An arginine projecting from one of the target's helices is the landmark of this site: in the starting model, the end of the binder's second helix gathers around it. The target is a bacterial transglycosylase SLT domain-containing protein (possibly just one domain of it), and the binder is a 63-residue minibinder with an N-terminal loop and two helices.

Target sequence: MKKLIAAIAVAASVSWTCSASAFDVRGTDFEDAAARYGLDPVLLYSVALAESASGRGDNNISPWPWTLRTLNEPFYAMSREQAATRLQQLIDHKGKRVSVDIGFMQVNLFWHGHRVQNPIDLLDPITNLNTGAEILSETISSSPDDLELGIGRYHNWKDEARSRSYGKRVLSIYQQLLNLQESRYAAKFNNRS

Starting binder: SKWGPYTKESDKKDKKYYRTMIKNLQPTIKGLKQKIKDDPNDIEAQLLLKLAQDLVKSYEKDV

This is the structural model for those sequences.
């Protein structure tokens, strides 16, 4: 039996200045989902950014958990409740196989709803991340010699040009997030005292 | 729509979504530009701005 490592609340009370806690996947649900499916957690986060990036006026950019997209209606819900209400309306009208992209990873219900017991569960951030990570691991494995294409198949399997455009986007995000991590490390050294 | 092993949806069905993502990134771009104007040595703001702008450019290619 694996006991959860208690998250010791370290009262590190000082940092009024760290403007953008730029980027850190450690201790997040992204890290956990990535580990479960043998993925780099920064890569998983990069896919989530490519799928659901949002700015919320805090001079930062992050994936948004309550994002819904149909052919006619991109929707950034303000809350899980609002997203759940809209998703349930879509399901009531068109059935459990309605084509809608859901959550952090924009998991499509028509193509991937079989991976969860209840379609509404794809609004749960942990379920969404695990489902998206499962699929990303599959698409990467489908192209073991060509990571760009494998990542791109997460977005569009059939059209290679679209797959590669998406793969390039994700890999560009990935490299830039690595640069942000390096910058955060350097800032910690410079702010010691 | 175009995600997964058997996507049937045309890739370009996302164009409305890409336009929405471009629009939603603009306040962050504006805020980061102001932050860099106030402190040109803010490396994290510079890197975040580059990320946001590169995302916009990438989405613009696909609209």
């Amino acid at each position: 039996m694996k006991k959860l490592i208690a998250a010791i609340a370290v009262a590190a009370s000082v940092s009024w200045t760290c403007s953008a806690s730029a980027f850190d996947v450690r201790g997040t649900d992204f890290e956990d989902a990535a580990a479960r499916y043998g993925l780099d957690p920064v890569l998983l986060y990069s896919v989530a950014l490519a799928e659901s990036a949002s700015g919320r006026g805090d001079n930062n950019i992050s994936p948004w958990p309550w994002t819904l997209r149909t052919l006619n209606e991109p929707f950034y819900a303000m809350s899980r409740e609002q997203a759940a209400t809209r998703l349930q309306q879509l399901i009531d009208h068109k059935g459990k196989r309605v084509s809608v992209d859901i959550g952090f990873m924009q998991v499509n219900l028509f193509w991937h709803g079989h991976r969860v017991q209840n379609p509404i569960d794809l609004l749960d951030p942990i379920t969404n991340l695990n489902t998206g990570a499962e699929i990303l691991s599959e698409t990467i494995s489908s192209s073991p010699d060509d990571l760009e294409l494998g990542i791109g198949r997460y977005h569009n399997w059939k059209d290679e040009a679209r797959s590669r455009s998406y793969g390039k986007r994700v890999l560009s995000i990935y490299q830039q997030l690595l640069n942000l991590q390096e910058s955060r490390y350097a800032a910690k050294f410079n702010n010691r005292s | 729509s175009k995600w997964g092993p058997y996507t049937k949806e045309s890739d370009k069905k996302d164009k409305k979504y890409y336009r929405t993502m471009i629009k939603n990134l603009q306040p962050t771009i504006k805020g980061l530009k102001q932050k860099i104007k106030d402190d040109p040595n803010d490396i994290e703001a510079q890197l975040l701005l580059k990320l946001a702008q590169d995302l916009v450019k990438s989405y613009e290619k696909d609209v």

Binding has not been measured, so all structures and outcomes here are computational predictions. Each mutant is made from, and compared with, the parent sequence, meaning the best binder up to that point.

The p.Lys2Glu mutation, in the N-terminal loop, is predicted to strengthen binding. The lysine sits near the like charge of target Arg69, whereas glutamate rests against target Asn108 and Trp111 and pairs its backbone with that of His155. Binder Ser1 also gains hydrogen bonds to target Gln106, Asn108 and His112. A better seated loop may matter more than charge relief, since the glutamate has its own like-charged neighbour, target Asp101. This mutant becomes the parent sequence.

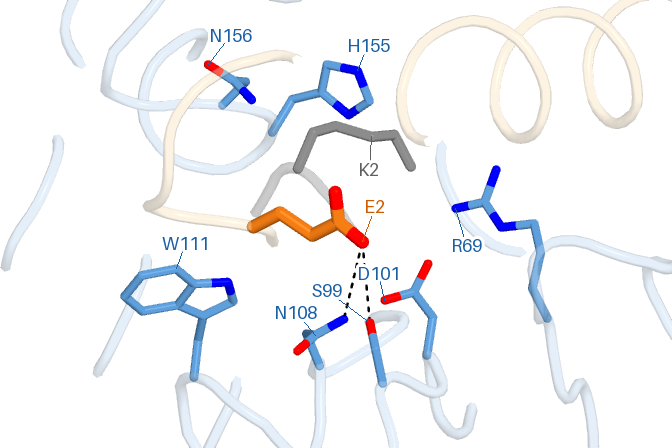
The p.Lys2Glu site, with the old side chain gray, the new one orange and target residues, including Arg69, Asp101, Asn108, Trp111 and His155, blue. These views use one predicted model apiece and draw its polar contacts as dashes; the text counts only contacts that most of the models share.

In the first helix, p.Lys12Gly is predicted to be severely damaging. Neither residue keeps a steady contact with the target, yet the binder shifts and its Ser1 loses those hydrogen bonds. New contacts from binder Tyr6 and Lys8 do not compensate. Glycine favors helices poorly, so it may loosen the segment that positions the loop. Lys12 stays.

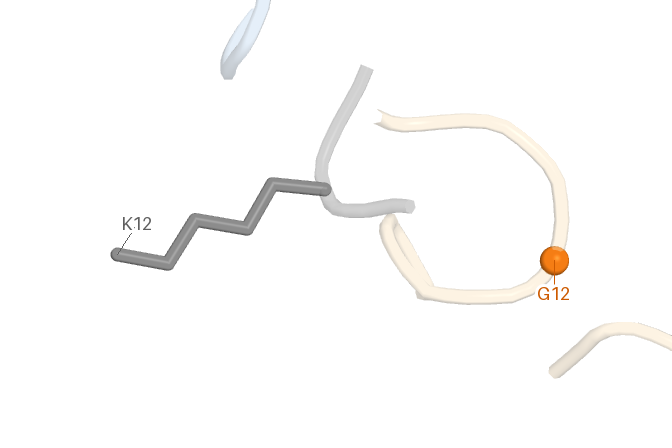
The p.Lys12Gly site with the old binder laid onto the new pose and no target residue near enough to draw.

Back in the loop, p.Trp3Glu is expected to hurt badly. Tryptophan nestles among target Trp111, His112, Ile135, Thr139 and Trp157 and hydrogen bonds to the Arg153 backbone. Glutamate finds no lasting partner, the pose moves, and binder Ser1 again loses its hydrogen bonds. A carboxylate probably suits this largely aromatic and aliphatic patch poorly, as it is costly to remove from water. The mutation is dropped.

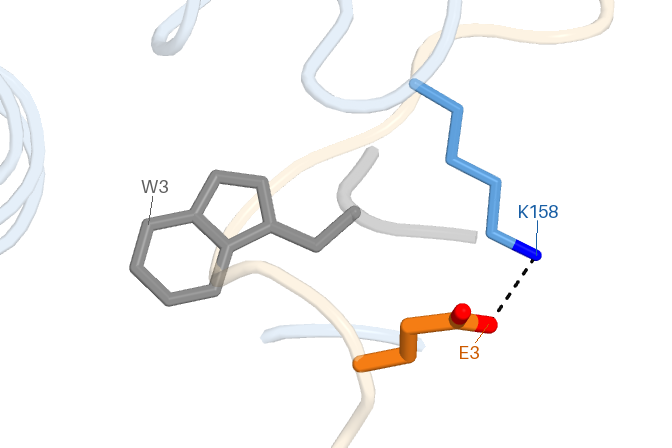
The p.Trp3Glu site and target Lys158, with the old binder overlaid on the new pose.

On the second helix, p.Ala52Ile is predicted to be advantageous. Alanine has no consistent contact, while the larger isoleucine reaches Ile61 on a target strand. Nearby, binder Leu48 moves from target Leu180 to Asn60, and binder Leu51 trades target Ile61 and Ile173 for Leu177. The gain plausibly comes from a better hydrophobic fit across this face. Ile52 is carried forward.

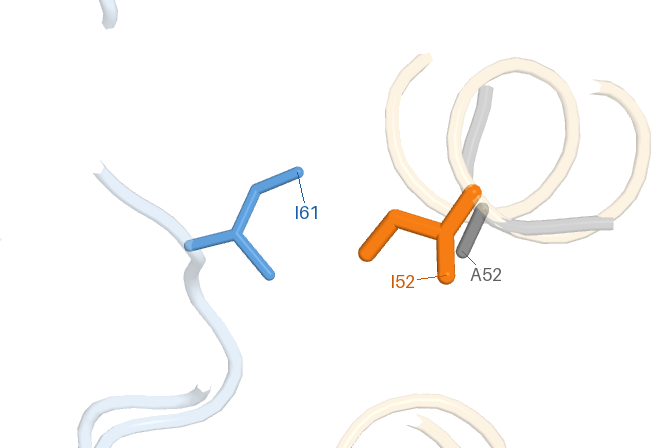
The p.Ala52Ile site beside target Ile61.

The charge reversal p.Asp11Arg, in the first helix, is predicted to be tolerated. It removes a salt bridge to target Arg162 and makes no stable contact in its place. Either that bridge contributes little, or changes elsewhere, such as a hydrogen bond from binder Tyr18 to target Arg169, offset it. The parent sequence keeps Asp11.

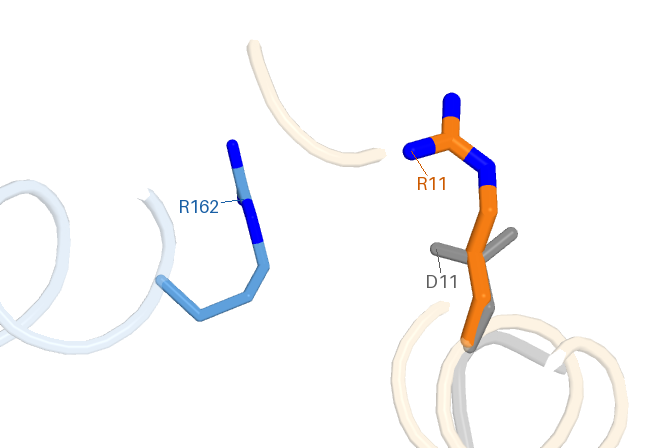
The p.Asp11Arg site with target Arg162.

Near the end of the second helix, p.Tyr59Leu is expected to help. Tyrosine hydrogen bonds to the backbone of target Ala50 and leans on Arg169, the landmark arginine. Leucine keeps only the Arg169 contact, and may fit more easily along its aliphatic stem. Distant contacts change too: binder Glu2 and Lys13 gain hydrogen bonds to target Asn156 and Ser99, respectively, while others are lost, so the cause is uncertain. Leu59 joins the parent sequence.

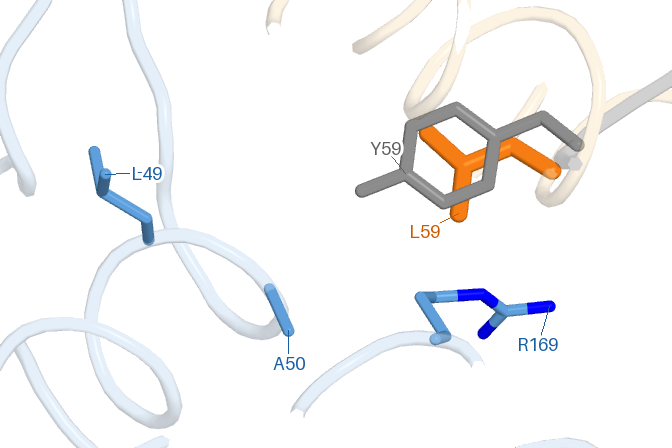
The p.Tyr59Leu site with target Leu49, Ala50 and Arg169.

With p.Leu48Ala, predicted binding is essentially unchanged. This second-helix position exchanges contact with target Asn60 for contact with Phe23. Leucine against a polar loop residue probably offers little hydrophobic benefit to lose. The mutation is not kept.

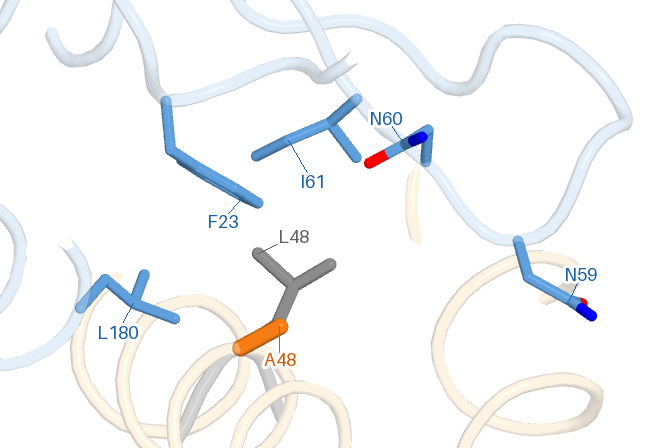
The p.Leu48Ala site among target Phe23, Asn59, Asn60, Ile61 and Leu180.

The first-helix mutation p.Thr20Val is expected neither to help nor to hurt. Both side chains lie against target Pro74 and Tyr76. They share a branched shape, which suggests that shape matters here more than the hydroxyl does. Thr20 remains.

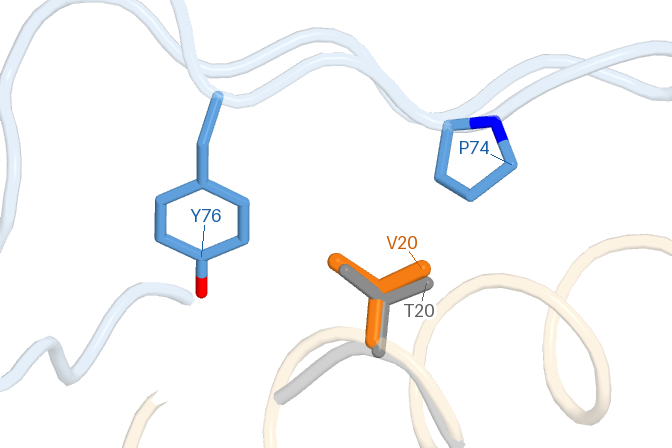
The p.Thr20Val site with target Pro74 and Tyr76.

For p.Ser58Thr, in the second helix, the prediction is neutral. Threonine reproduces serine's packing and its side-chain and backbone hydrogen bonds with target Arg169. The hydroxyl is preserved and the added methyl finds no new partner, so the parent sequence stands.

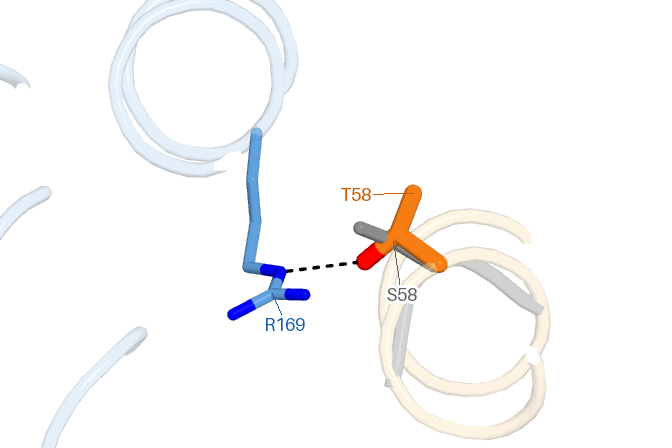
The p.Ser58Thr site next to target Arg169.

The loop mutation p.Trp3Val is predicted to be tolerated. Of tryptophan's broad set of target contacts, valine retains only Trp111. The loop nevertheless stays engaged, with binder Ser1 gaining a backbone hydrogen bond to target Tyr154 while binder Glu2 loses one to target Asn156. Set beside the glutamate mutant, this suggests that nonpolar character matters more than size at position 3. Trp3 is retained.

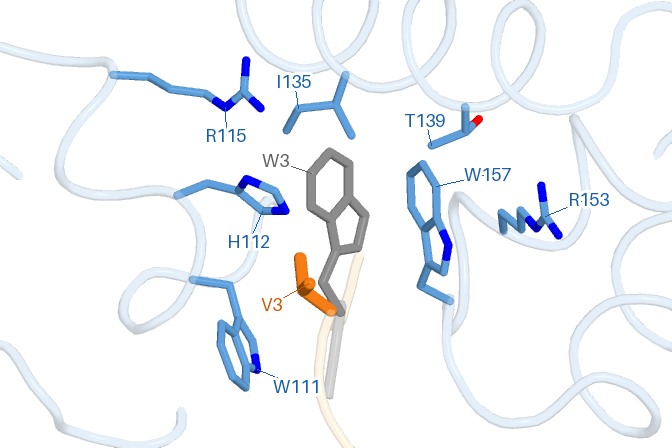
The p.Trp3Val site with target residues including Trp111, His112, Ile135, Thr139 and Trp157.

In the first helix, p.Asn24Arg leaves predicted binding about where it is. Asparagine only grazes target Gly55 and Tyr76, whereas arginine hydrogen bonds to Ser54, lies against Ser54 and Tyr76, and pairs its backbone with Gly55. The cost of ordering and desolvating a long, charged side chain may cancel these additions. It is not adopted.

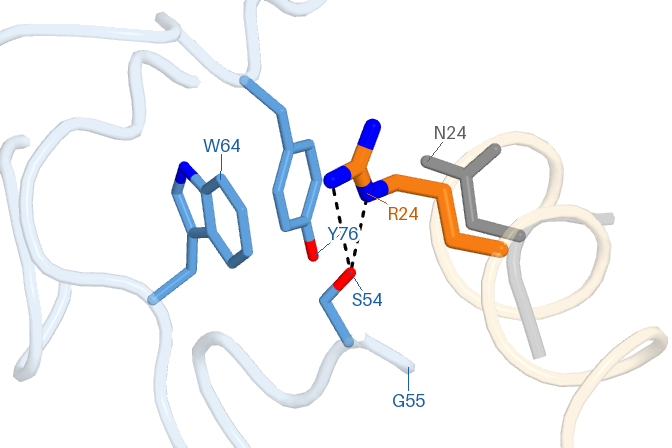
The p.Asn24Arg site with target Ser54, Gly55, Trp64 and Tyr76.

At the N-terminus, p.Ser1Thr is expected to make no real difference. The hydrogen bonds to target Asn108 and His112 persist, as does contact with Tyr154. Threonine also touches target Ile135, apparently too small an addition to matter. Ser1 stays.

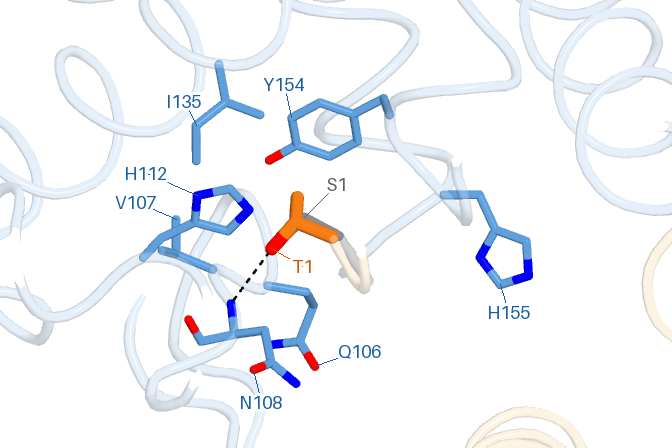
The p.Ser1Thr site with target residues including Asn108, His112, Ile135 and Tyr154.

The second-helix mutation p.Leu55Glu is predicted to weaken binding sharply. Leucine rests against target Arg169, so glutamate might seem a natural salt-bridge partner. However, the mutant cannot be placed reliably on the target, leaving no new contacts to interpret. One likely explanation is that the position is too enclosed by nonpolar groups to accept a charge. Leu55 is kept.

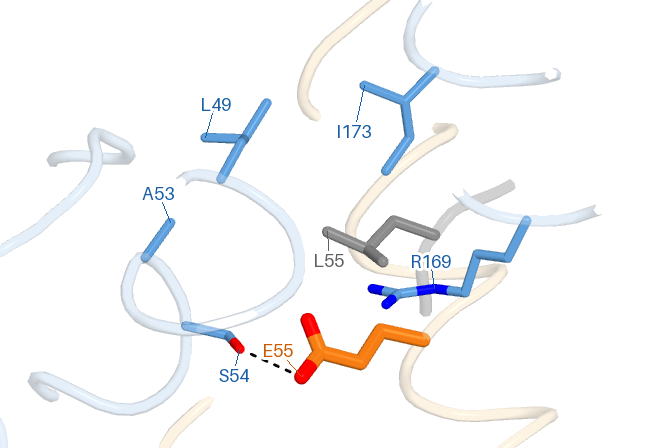
The p.Leu55Glu site with target Leu49, Ala53, Ser54, Arg169 and Ile173.

Early in the second helix, p.Ile43Val is predicted to be tolerated. Either residue merely brushes target Ser183, so trimming a carbon changes little at the interface. The parent sequence is unchanged.

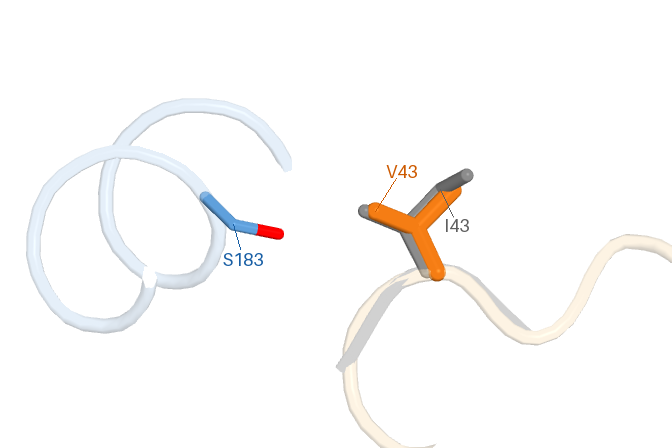
The p.Ile43Val site near target Ser183.

In the loop between the helices, p.Asn41Asp has no appreciable predicted effect. Neither side chain holds a contact with the target, and the new charge presumably remains in water. Asn41 stays.

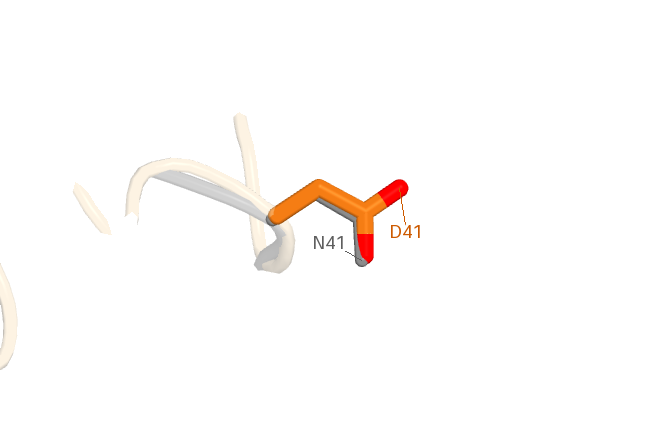
The p.Asn41Asp site, with no target residue close enough to show.

The p.Lys50His mutant is expected to bind about as well as the parent sequence. On the second helix, a glancing contact with target Gln176 becomes a hydrogen bond. Such a bond may simply replace one with water, and the mutation is not carried forward.

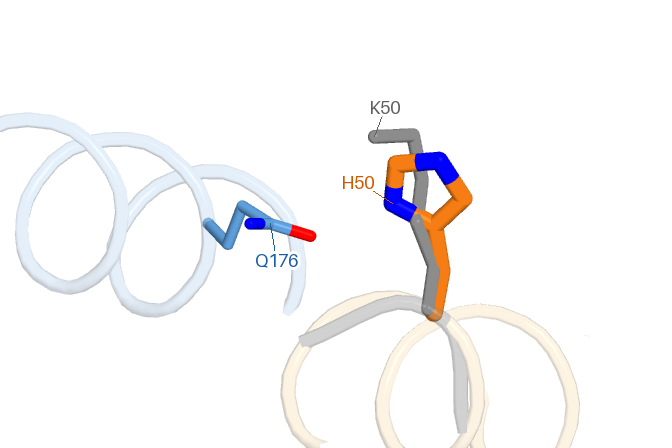
The p.Lys50His site with target Gln176.

The best design overall is p.Lys2Glu/p.Ala52Ile/p.Tyr59Leu, which is predicted to bind far better than the starting binder and has a confidently modelled interface.

Its sequence: SEWGPYTKESDKKDKKYYRTMIKNLQPTIKGLKQKIKDDPNDIEAQLLLKLIQDLVKSLEKDV

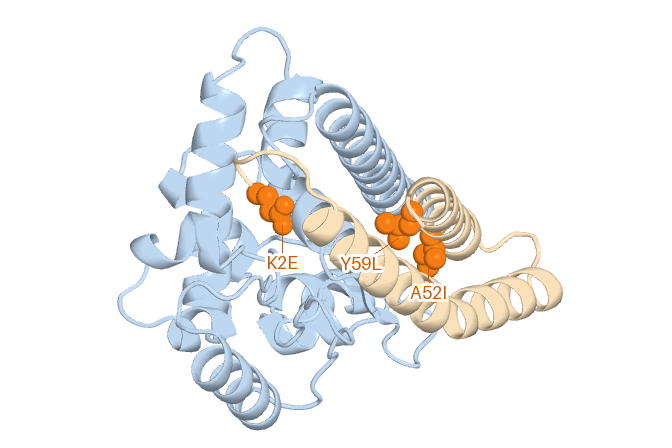
The whole final complex, with the target pale blue, the binder pale orange and the p.Lys2Glu/p.Ala52Ile/p.Tyr59Leu side chains as orange spheres.

For this target, the predictions favor a binder whose N-terminal loop is held by hydrogen bonds, with a small hydroxyl residue at position 1, glutamate over lysine at 2 and a nonpolar side chain at 3 against target Trp111. Along the first helix, threonine or valine at 20 suits target Pro74 and Tyr76. Binder Lys13, Asp14 and Tyr17 also engage the region around target Arg69, although no mutant tests them.

On the second helix, the models favor isoleucine at 52 against target Ile61. Target Arg169 is surrounded by the binder's leucines at 55 and 59, serine or threonine at 58, and an untested salt bridge from Asp62. The changes to avoid are glutamate at 3 or 55 and glycine at helical position 12, even though that residue makes no steady contact. Extra polar contacts at 24 and 50 bring no predicted gain.